The target is archaeal ribonuclease P protein component 4: MVKVSIKTARQQTAKSRIKTLFEEAEKRQQYAKRYITLARKIAQKNNVRIPLELRRRFCKNCNAYLIPGKNCRIRTYKQKVIIRCLECHTIKRIPVKKR

The starting binder is a nanobody: QVQLVESGGGLVQAGDSLTLSCAASGRIDDDYYEGWFRQHPGKEREFVASIIGSIGLTYYADSVKGRFTISRDDVKNMVYLQMNSLKPEDTAVYYCAAGNIQYDPRDPSYVDYWGQGTQVTVSS

The two are predicted to dock like this:
């Protein structure tokens, strides 16, 4: 059946569009929330998961593209990395990779 | 209290690949990023790539995206810059750098520790 290959092609196209939107969000901070919002809608519509490396680059609460020292603050505490979004003040806690 | 030592620079032809290495002599705290900056003749140091090793986030200058890859070996305490598809415009002194993750890892003014630099020359 051809249905599986058509669905796979849609998902590959969605993944490419998401990647491009994240690249544009990094370059154009003033439009970043629009790009991240669209990337999340594309992911949801096409049943694709945004990769972990990209999921850590935006605020899930307000869709800001996170840039350390500019619109978020990153620090360590009790073997976790604490990321505070300065646009909405949401805090994300990530366990430190073993070193 | 961290000393950074680069290696792997040299003379190559356009289109070639080269791997730069950076060894740290001390423990890199989880609240530090590591990265690479480069200085063209007569220019200020410019950002190339950086990594927040504690969470695996990487950043690249537009001019090197798709060609260069930064990575970290936590066991060896080494940071690598894999440079593919080299161009004459990549000719520069490359510096290993480390700074606190509370600051922008792409801005050289926040770097706490610099290596001595290694020359990369790409001939046409």

Residues are numbered sequentially along each chain, not by an antibody scheme. The target site combines hydrophobic strand residues (I74, V81, I94), helical residues (E26, R56, R57) and loops carrying P68, V96, K97 and R99. The binder's CDR1 lies by target T76 and R99, CDR2 reaches from the strands to target R57, and CDR3 meets target P68 and I74.

All structures and binding outcomes here are computed predictions, not experimental measurements. Each variant edits the working design, meaning the best binder so far.

## Variant 1

Problem: Say we engineer Y103->P/R106->K into CDR3, where Y103 grazes target P68 and G69, and R106 grazes target E26 and I67. Gain, loss, or no real change in predicted binding?

Solution: Loss. No reliable pose emerges. Proline may restrict the loop, or lysine may lack arginine's reach.

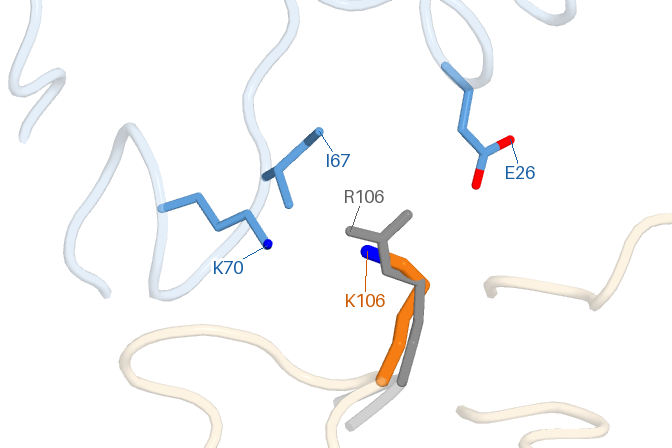
R106->K overlaid on the earlier pose, with the old side chain gray, the new one orange, and target E26, I67 and K70 blue. Only one of the repeated predictions is pictured each time, with dashes for its possible hydrogen bonds; a bond that most other predictions lack is treated as absent in the text.

## Variant 2

Problem: In CDR2, S54 rests on target V96 and pairs backbones with target K97. Binder I55 contacts target V81 and I94, and its backbone hydrogen-bonds to target R56. Would you keep S54->H/I55->R or drop it?

Solution: Drop it; predicted binding suffers greatly. The binder cannot be placed with confidence. A likely cost is burying arginine's charge among hydrophobic residues, though histidine may also crowd the backbone pairing.

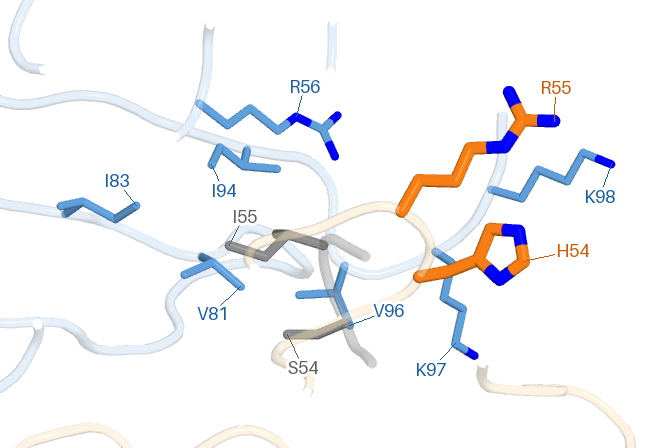
S54->H/I55->R with target R56, V81, I94, V96 and K97.

## Variant 3

Problem: In CDR1, the I28 backbone hydrogen-bonds to target R99, while binder R106 only brushes target E26 and I67. Does I28->Q/R106->W retain less predicted affinity than the working design?

Solution: Yes, far less, and its pose is uncertain. Bulky, neutral tryptophan may suit acidic target E26 poorly, or glutamine may unsettle CDR1.

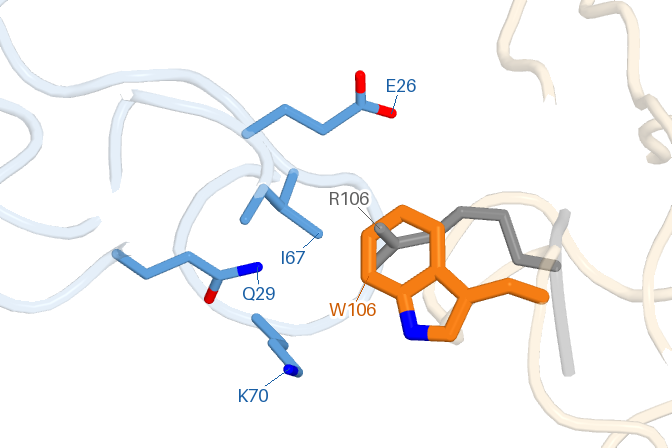
R106->W with target E26, Q29, I67 and K70.

## Variant 4

Problem: Binder I55 sits against target V81 and I94, with a backbone hydrogen bond to target R56. Does I55->F sacrifice binding strength?

Solution: No, predicted strength improves, and this becomes the working design. F55 keeps those contacts and adds packing against target R56, I74 and I83. The larger ring probably fills the hydrophobic patch more completely. Elsewhere, binder D31 switches from packing against target T76 to hydrogen-bonding with it.

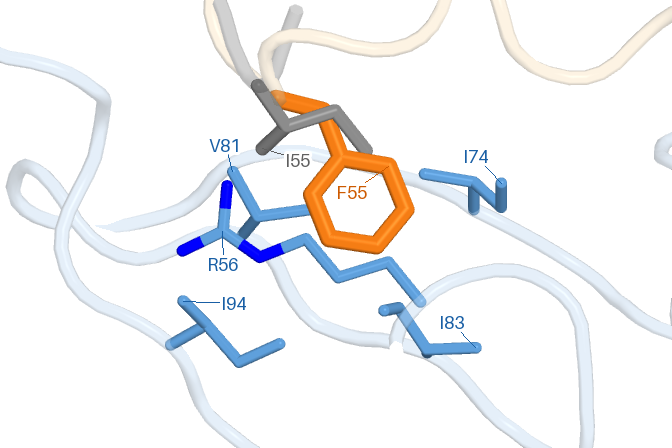
I55->F with target R56, I74, V81, I83 and I94.

## Variant 5

Problem: Binder G53 in CDR2 lightly touches target K97, and Q102 in CDR3 skims target G69 and I74. How does G53->W/Q102->Y fare compared with the working design?

Solution: It fares worse in the prediction. The binder adopts another pose, with Y102 against target L38, K41 and K45 and its backbone bonded to target R17 and N46. Binder W53 finds no steady partner. The original pose may lack room for the added rings.

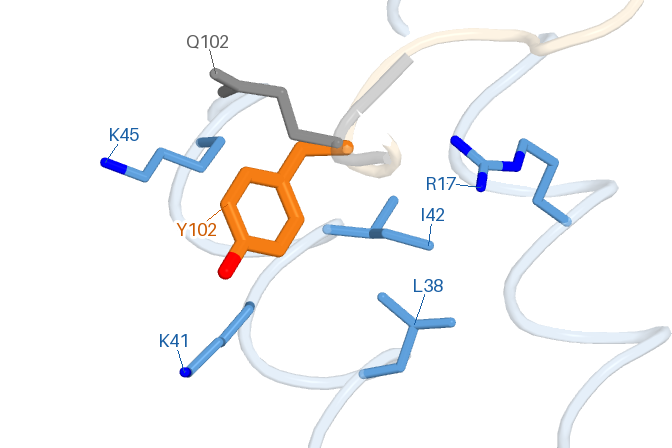
Q102->Y, with the two binders overlaid, beside target R17, L38, K41 and K45.

## Variant 6

Problem: Binder L57 lies along target R56 and R57, and binder R106 now forms a salt bridge with target E26. Say we introduce L57->K/R106->K. Gain, loss, or no real change?

Solution: A large predicted loss, with no dependable pose. Lysine at 57 would put a positive charge beside two target arginines, and lysine at 106 may bridge less well. Either could be responsible.

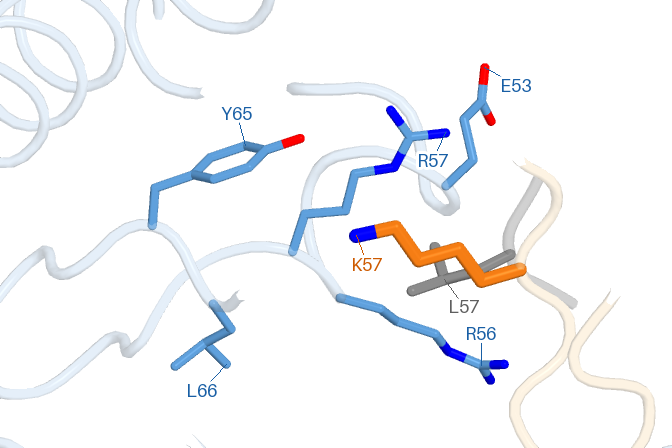
L57->K with target E53, R56 and R57.

## Variant 7

Problem: Binder D31 hydrogen-bonds to target T76, and binder S54 pairs backbones with target K97. Would you keep D31->E/S54->D or drop it?

Solution: Drop it; modelled binding suffers badly. No convincing pose remains, although acid near lysine looks attractive. The longer glutamate may misalign the bonds to target T76, or aspartate may distort the CDR2 turn.

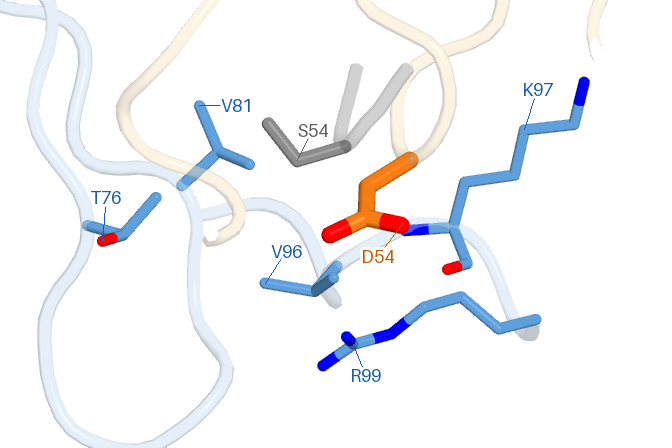
S54->D overlaid on the earlier pose, with target T76, V96, K97 and R99.

## Variant 8

Problem: Binder F55 covers target R56, I74, V81, I83 and I94, while binder L57 leans on target R56 and R57. Does F55->I/L57->I retain less affinity than the working design?

Solution: Yes, it is predicted to retain much less, and its placement is unclear. Undoing the favorable phenylalanine edit probably costs packing, and branching near the backbone at 57 may add to the penalty.

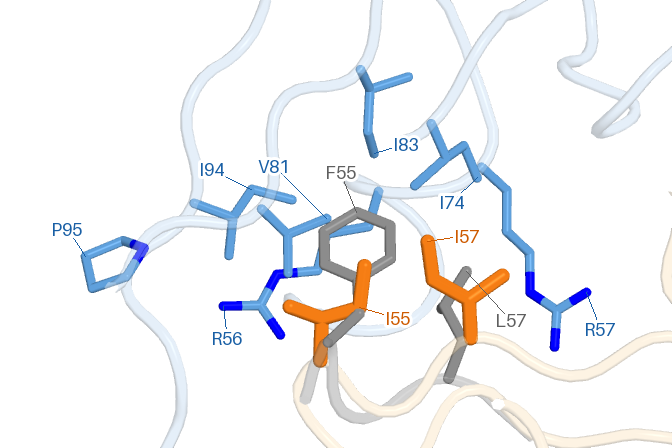
F55->I/L57->I with target R56, R57, I74, V81, I83 and I94.

## Variant 9

Problem: The backbone of binder T58 hydrogen-bonds to target R57, and binder R106 pairs with target E26. Does T58->Y/R106->D sacrifice binding strength?

Solution: Yes, much predicted strength is sacrificed, and no trustworthy pose appears. Aspartate would swap attraction to target E26 for repulsion, a plausible cause, though tyrosine's bulk may contribute.

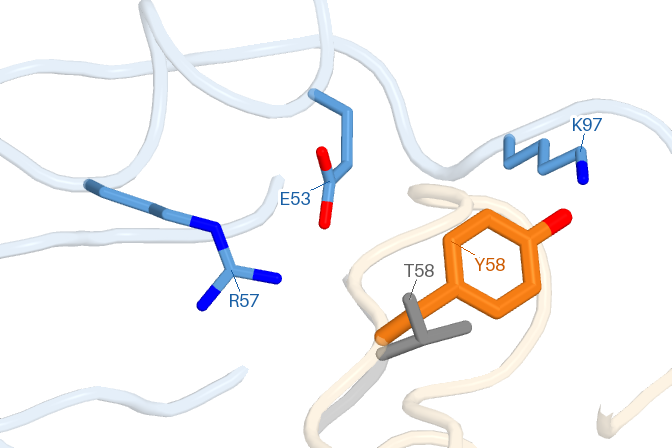
T58->Y overlaid on the earlier pose, with target E53, R57 and K97.

## Variant 10

Problem: In CDR3, I101 rests against target I74 and R75. How does I101->M fare against the working design?

Solution: It is predicted to fare worse. M101 touches the same two residues, so the contacts do not explain the result. Perhaps the stiffer isoleucine holds the loop's shape better.

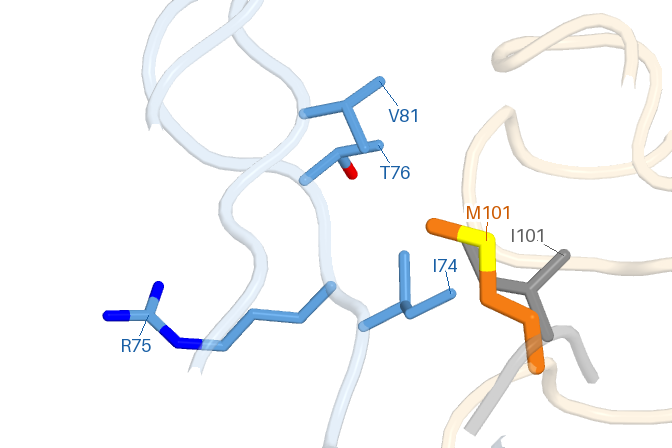
I101->M with target I74, R75, T76 and V81.

## Variant 11

Problem: Binder G56 grazes target R56 and K97, while S109 in CDR3 has no lasting target contact. Say we engineer in G56->D/S109->R. Gain, loss, or no real change?

Solution: A predicted gain, and both edits enter the working design. D56 packs against target K97 and forms a salt bridge with it. Binder D74 gains a bridge to the same lysine, and binder D31 regains packing against target T76. Binder R109 has no steady partner, so charge pairing at 56 seems the likelier cause, though neither edit is tested alone.

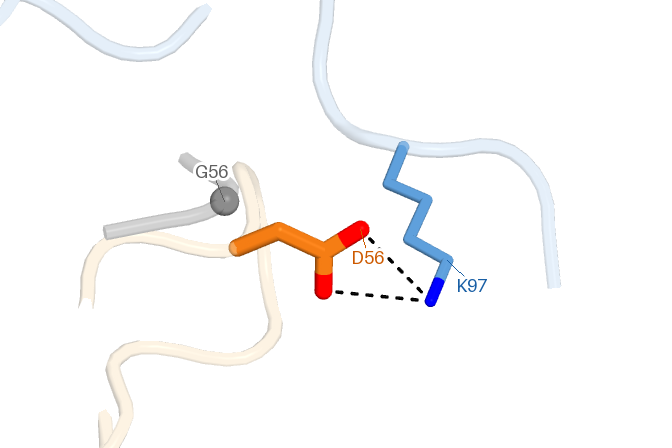
G56->D with target K97.

## Variant 12

Problem: Binder G53 now brushes target K97 and R99, and binder Q102 pairs backbones with target G69. In this setting, would you keep G53->W/Q102->Y or drop it?

Solution: Drop it; computed binding suffers severely. The pose changes again, taking Y102 to target L38, K41, K45 and N46 and leaving W53 without stable contact. The repeat suggests that at least one ring fits the working pose poorly.

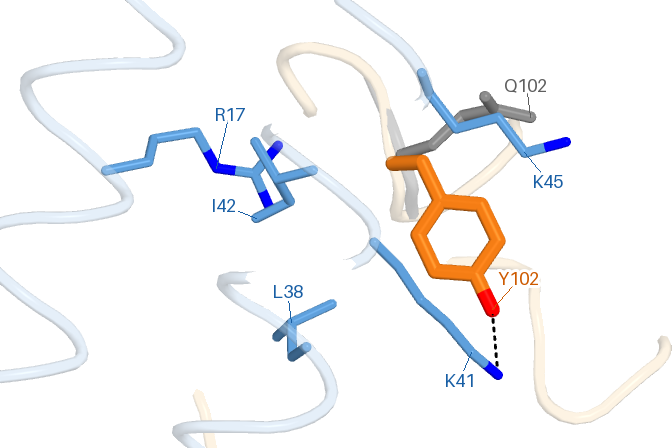
Q102->Y, with the two binders overlaid, near target L38, K41, I42 and K45.

## Variant 13

Problem: Binder L57 touches target R57, which also hydrogen-bonds to the backbone of binder T58. Does L57->M/T58->H retain less affinity than the working design?

Solution: No, it is predicted to hold more, and both edits carry forward. M57 spreads over target E53, R56 and R57. H58 keeps the backbone bond and adds backbone and side-chain hydrogen bonds to target E53, while binder D31 loses its hydrogen bonds to target T76. A flexible nonpolar chain beside a polar ring appears to suit this charged helix, but the credit cannot be divided.

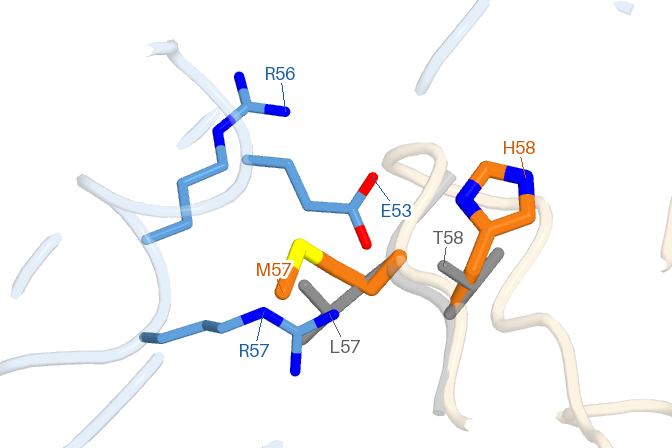
L57->M/T58->H with target E53, R56 and R57.

## Variant 14

Problem: Binder Y59 skims target R57 and P68, and D104 in CDR3 shares a backbone hydrogen bond with that proline. Does Y59->E/D104->W sacrifice binding strength?

Solution: Yes, expected strength falls steeply. The binder shifts so that both new residues touch and hydrogen-bond to target T13, with W104 also against target I6, A9 and R10. These contacts probably cannot make up for the original arrangement.

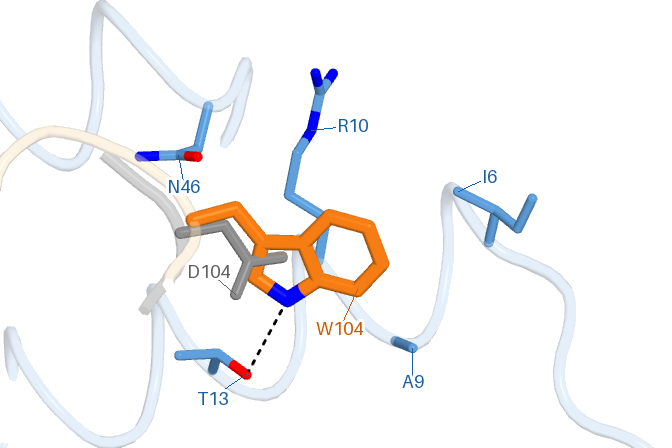
D104->W, with the two binders overlaid, beside target I6, A9, R10 and T13.

## Variant 15

Problem: Binder F55 covers the hydrophobic patch and target R56, while binder R106 bridges to target E26. How does F55->M/R106->G compare with the working design?

Solution: It fares far worse in the prediction. M55 keeps the backbone bond and touches target I74, V81 and I83, but loses packing against target R56 and I94. G106 makes no steady contact. Binder H58 also loses its bonds to target E53, and binder D74 its bridge to target K97. Thinner packing and lost polar links may both matter.

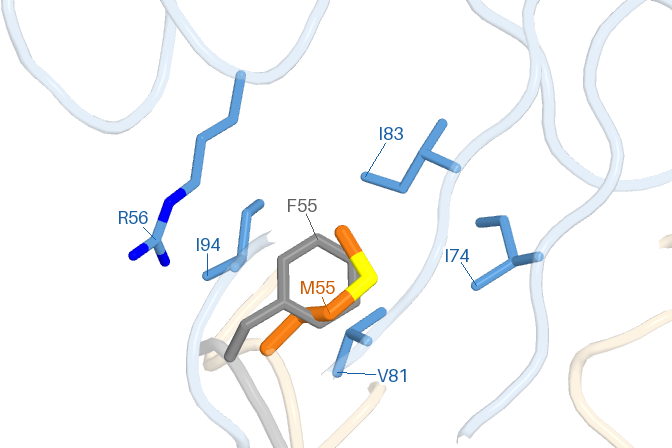
F55->M with target R56, I74, V81, I83 and I94.

## Variant 16

Problem: Binder Q102 and D104 now pair backbones with target I74 and P68, respectively. Say we introduce Q102->F/D104->Y. Gain, loss, or no real change?

Solution: A large modelled loss. F102 lies on target R73 and R75, and Y104 on target I67, but both backbone bonds disappear, as do binder H58's bonds to target E53. The rings may push CDR3 out of alignment.

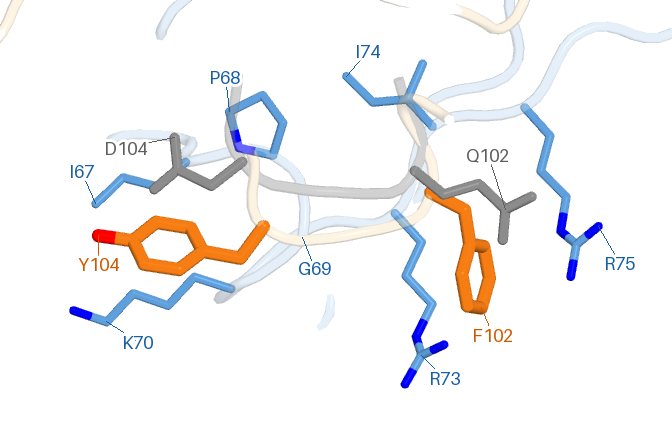
Q102->F/D104->Y with target I67, P68, R73, I74 and R75.

## Variant 17

Problem: In CDR1, D29 just reaches target R99, while binder M57 spans target E53, R56 and R57. Would you keep D29->N/M57->L or drop it?

Solution: Drop it; predicted binding suffers heavily, and no clear pose emerges. Earlier working designs accommodate leucine at 57, so the size of the loss is hard to explain. Shorter reach along the helix and weaker attraction to target R99 may combine.

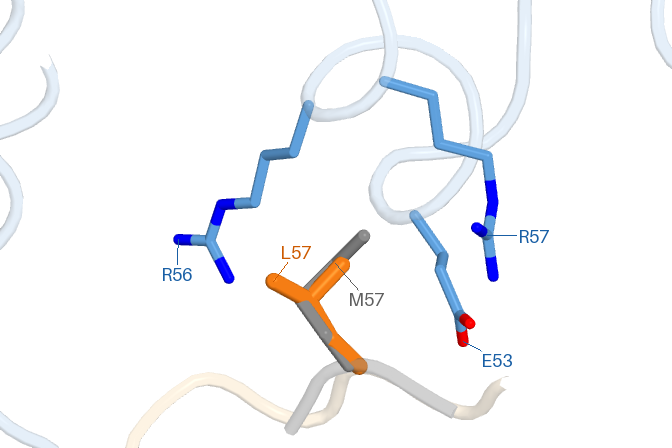
M57->L overlaid on the earlier pose, with target E53, R56 and R57.

## What the predictions favor

The best design is variant 13, which carries I55->F/G56->D/L57->M/T58->H/S109->R and is predicted to bind far better than the start.

Its sequence is: QVQLVESGGGLVQAGDSLTLSCAASGRIDDDYYEGWFRQHPGKEREFVASIIGSFDMHYYADSVKGRFTISRDDVKNMVYLQMNSLKPEDTAVYYCAAGNIQYDPRDPRYVDYWGQGTQVTVSS

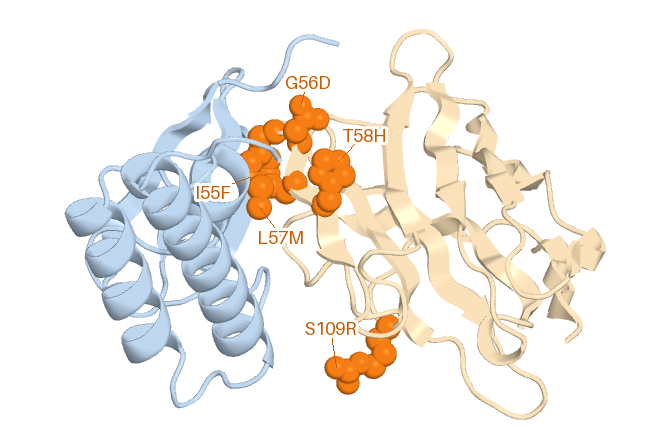
The whole final complex, with the target pale blue, the binder pale orange and side chains that differ from the start as orange spheres.

The predictions favor an interface centered on CDR2. The clearest preference is for phenylalanine at binder position 55, covering target I74, V81, I83 and I94. Paired edits also support an acid at 56 facing target K97, a flexible nonpolar chain at 57 along the helix, and histidine at 58 bonding to target E53. Binder D30 and D74 supply further negative charge for target R99 and K97.

In CDR3, the predictions favor isoleucine over methionine at 101, intact backbone bonds at 102 and 104, and arginine at 106 opposite target E26. Every replacement of R106 fares worse, although each comes with a second edit.

With the same caution about paired edits, the predictions argue against positive charge at binder positions 55 and 57, replacing S54, and large rings at 53, 102 and 104. This target appears to reward added packing when the backbone bonds and charge pairs around it survive.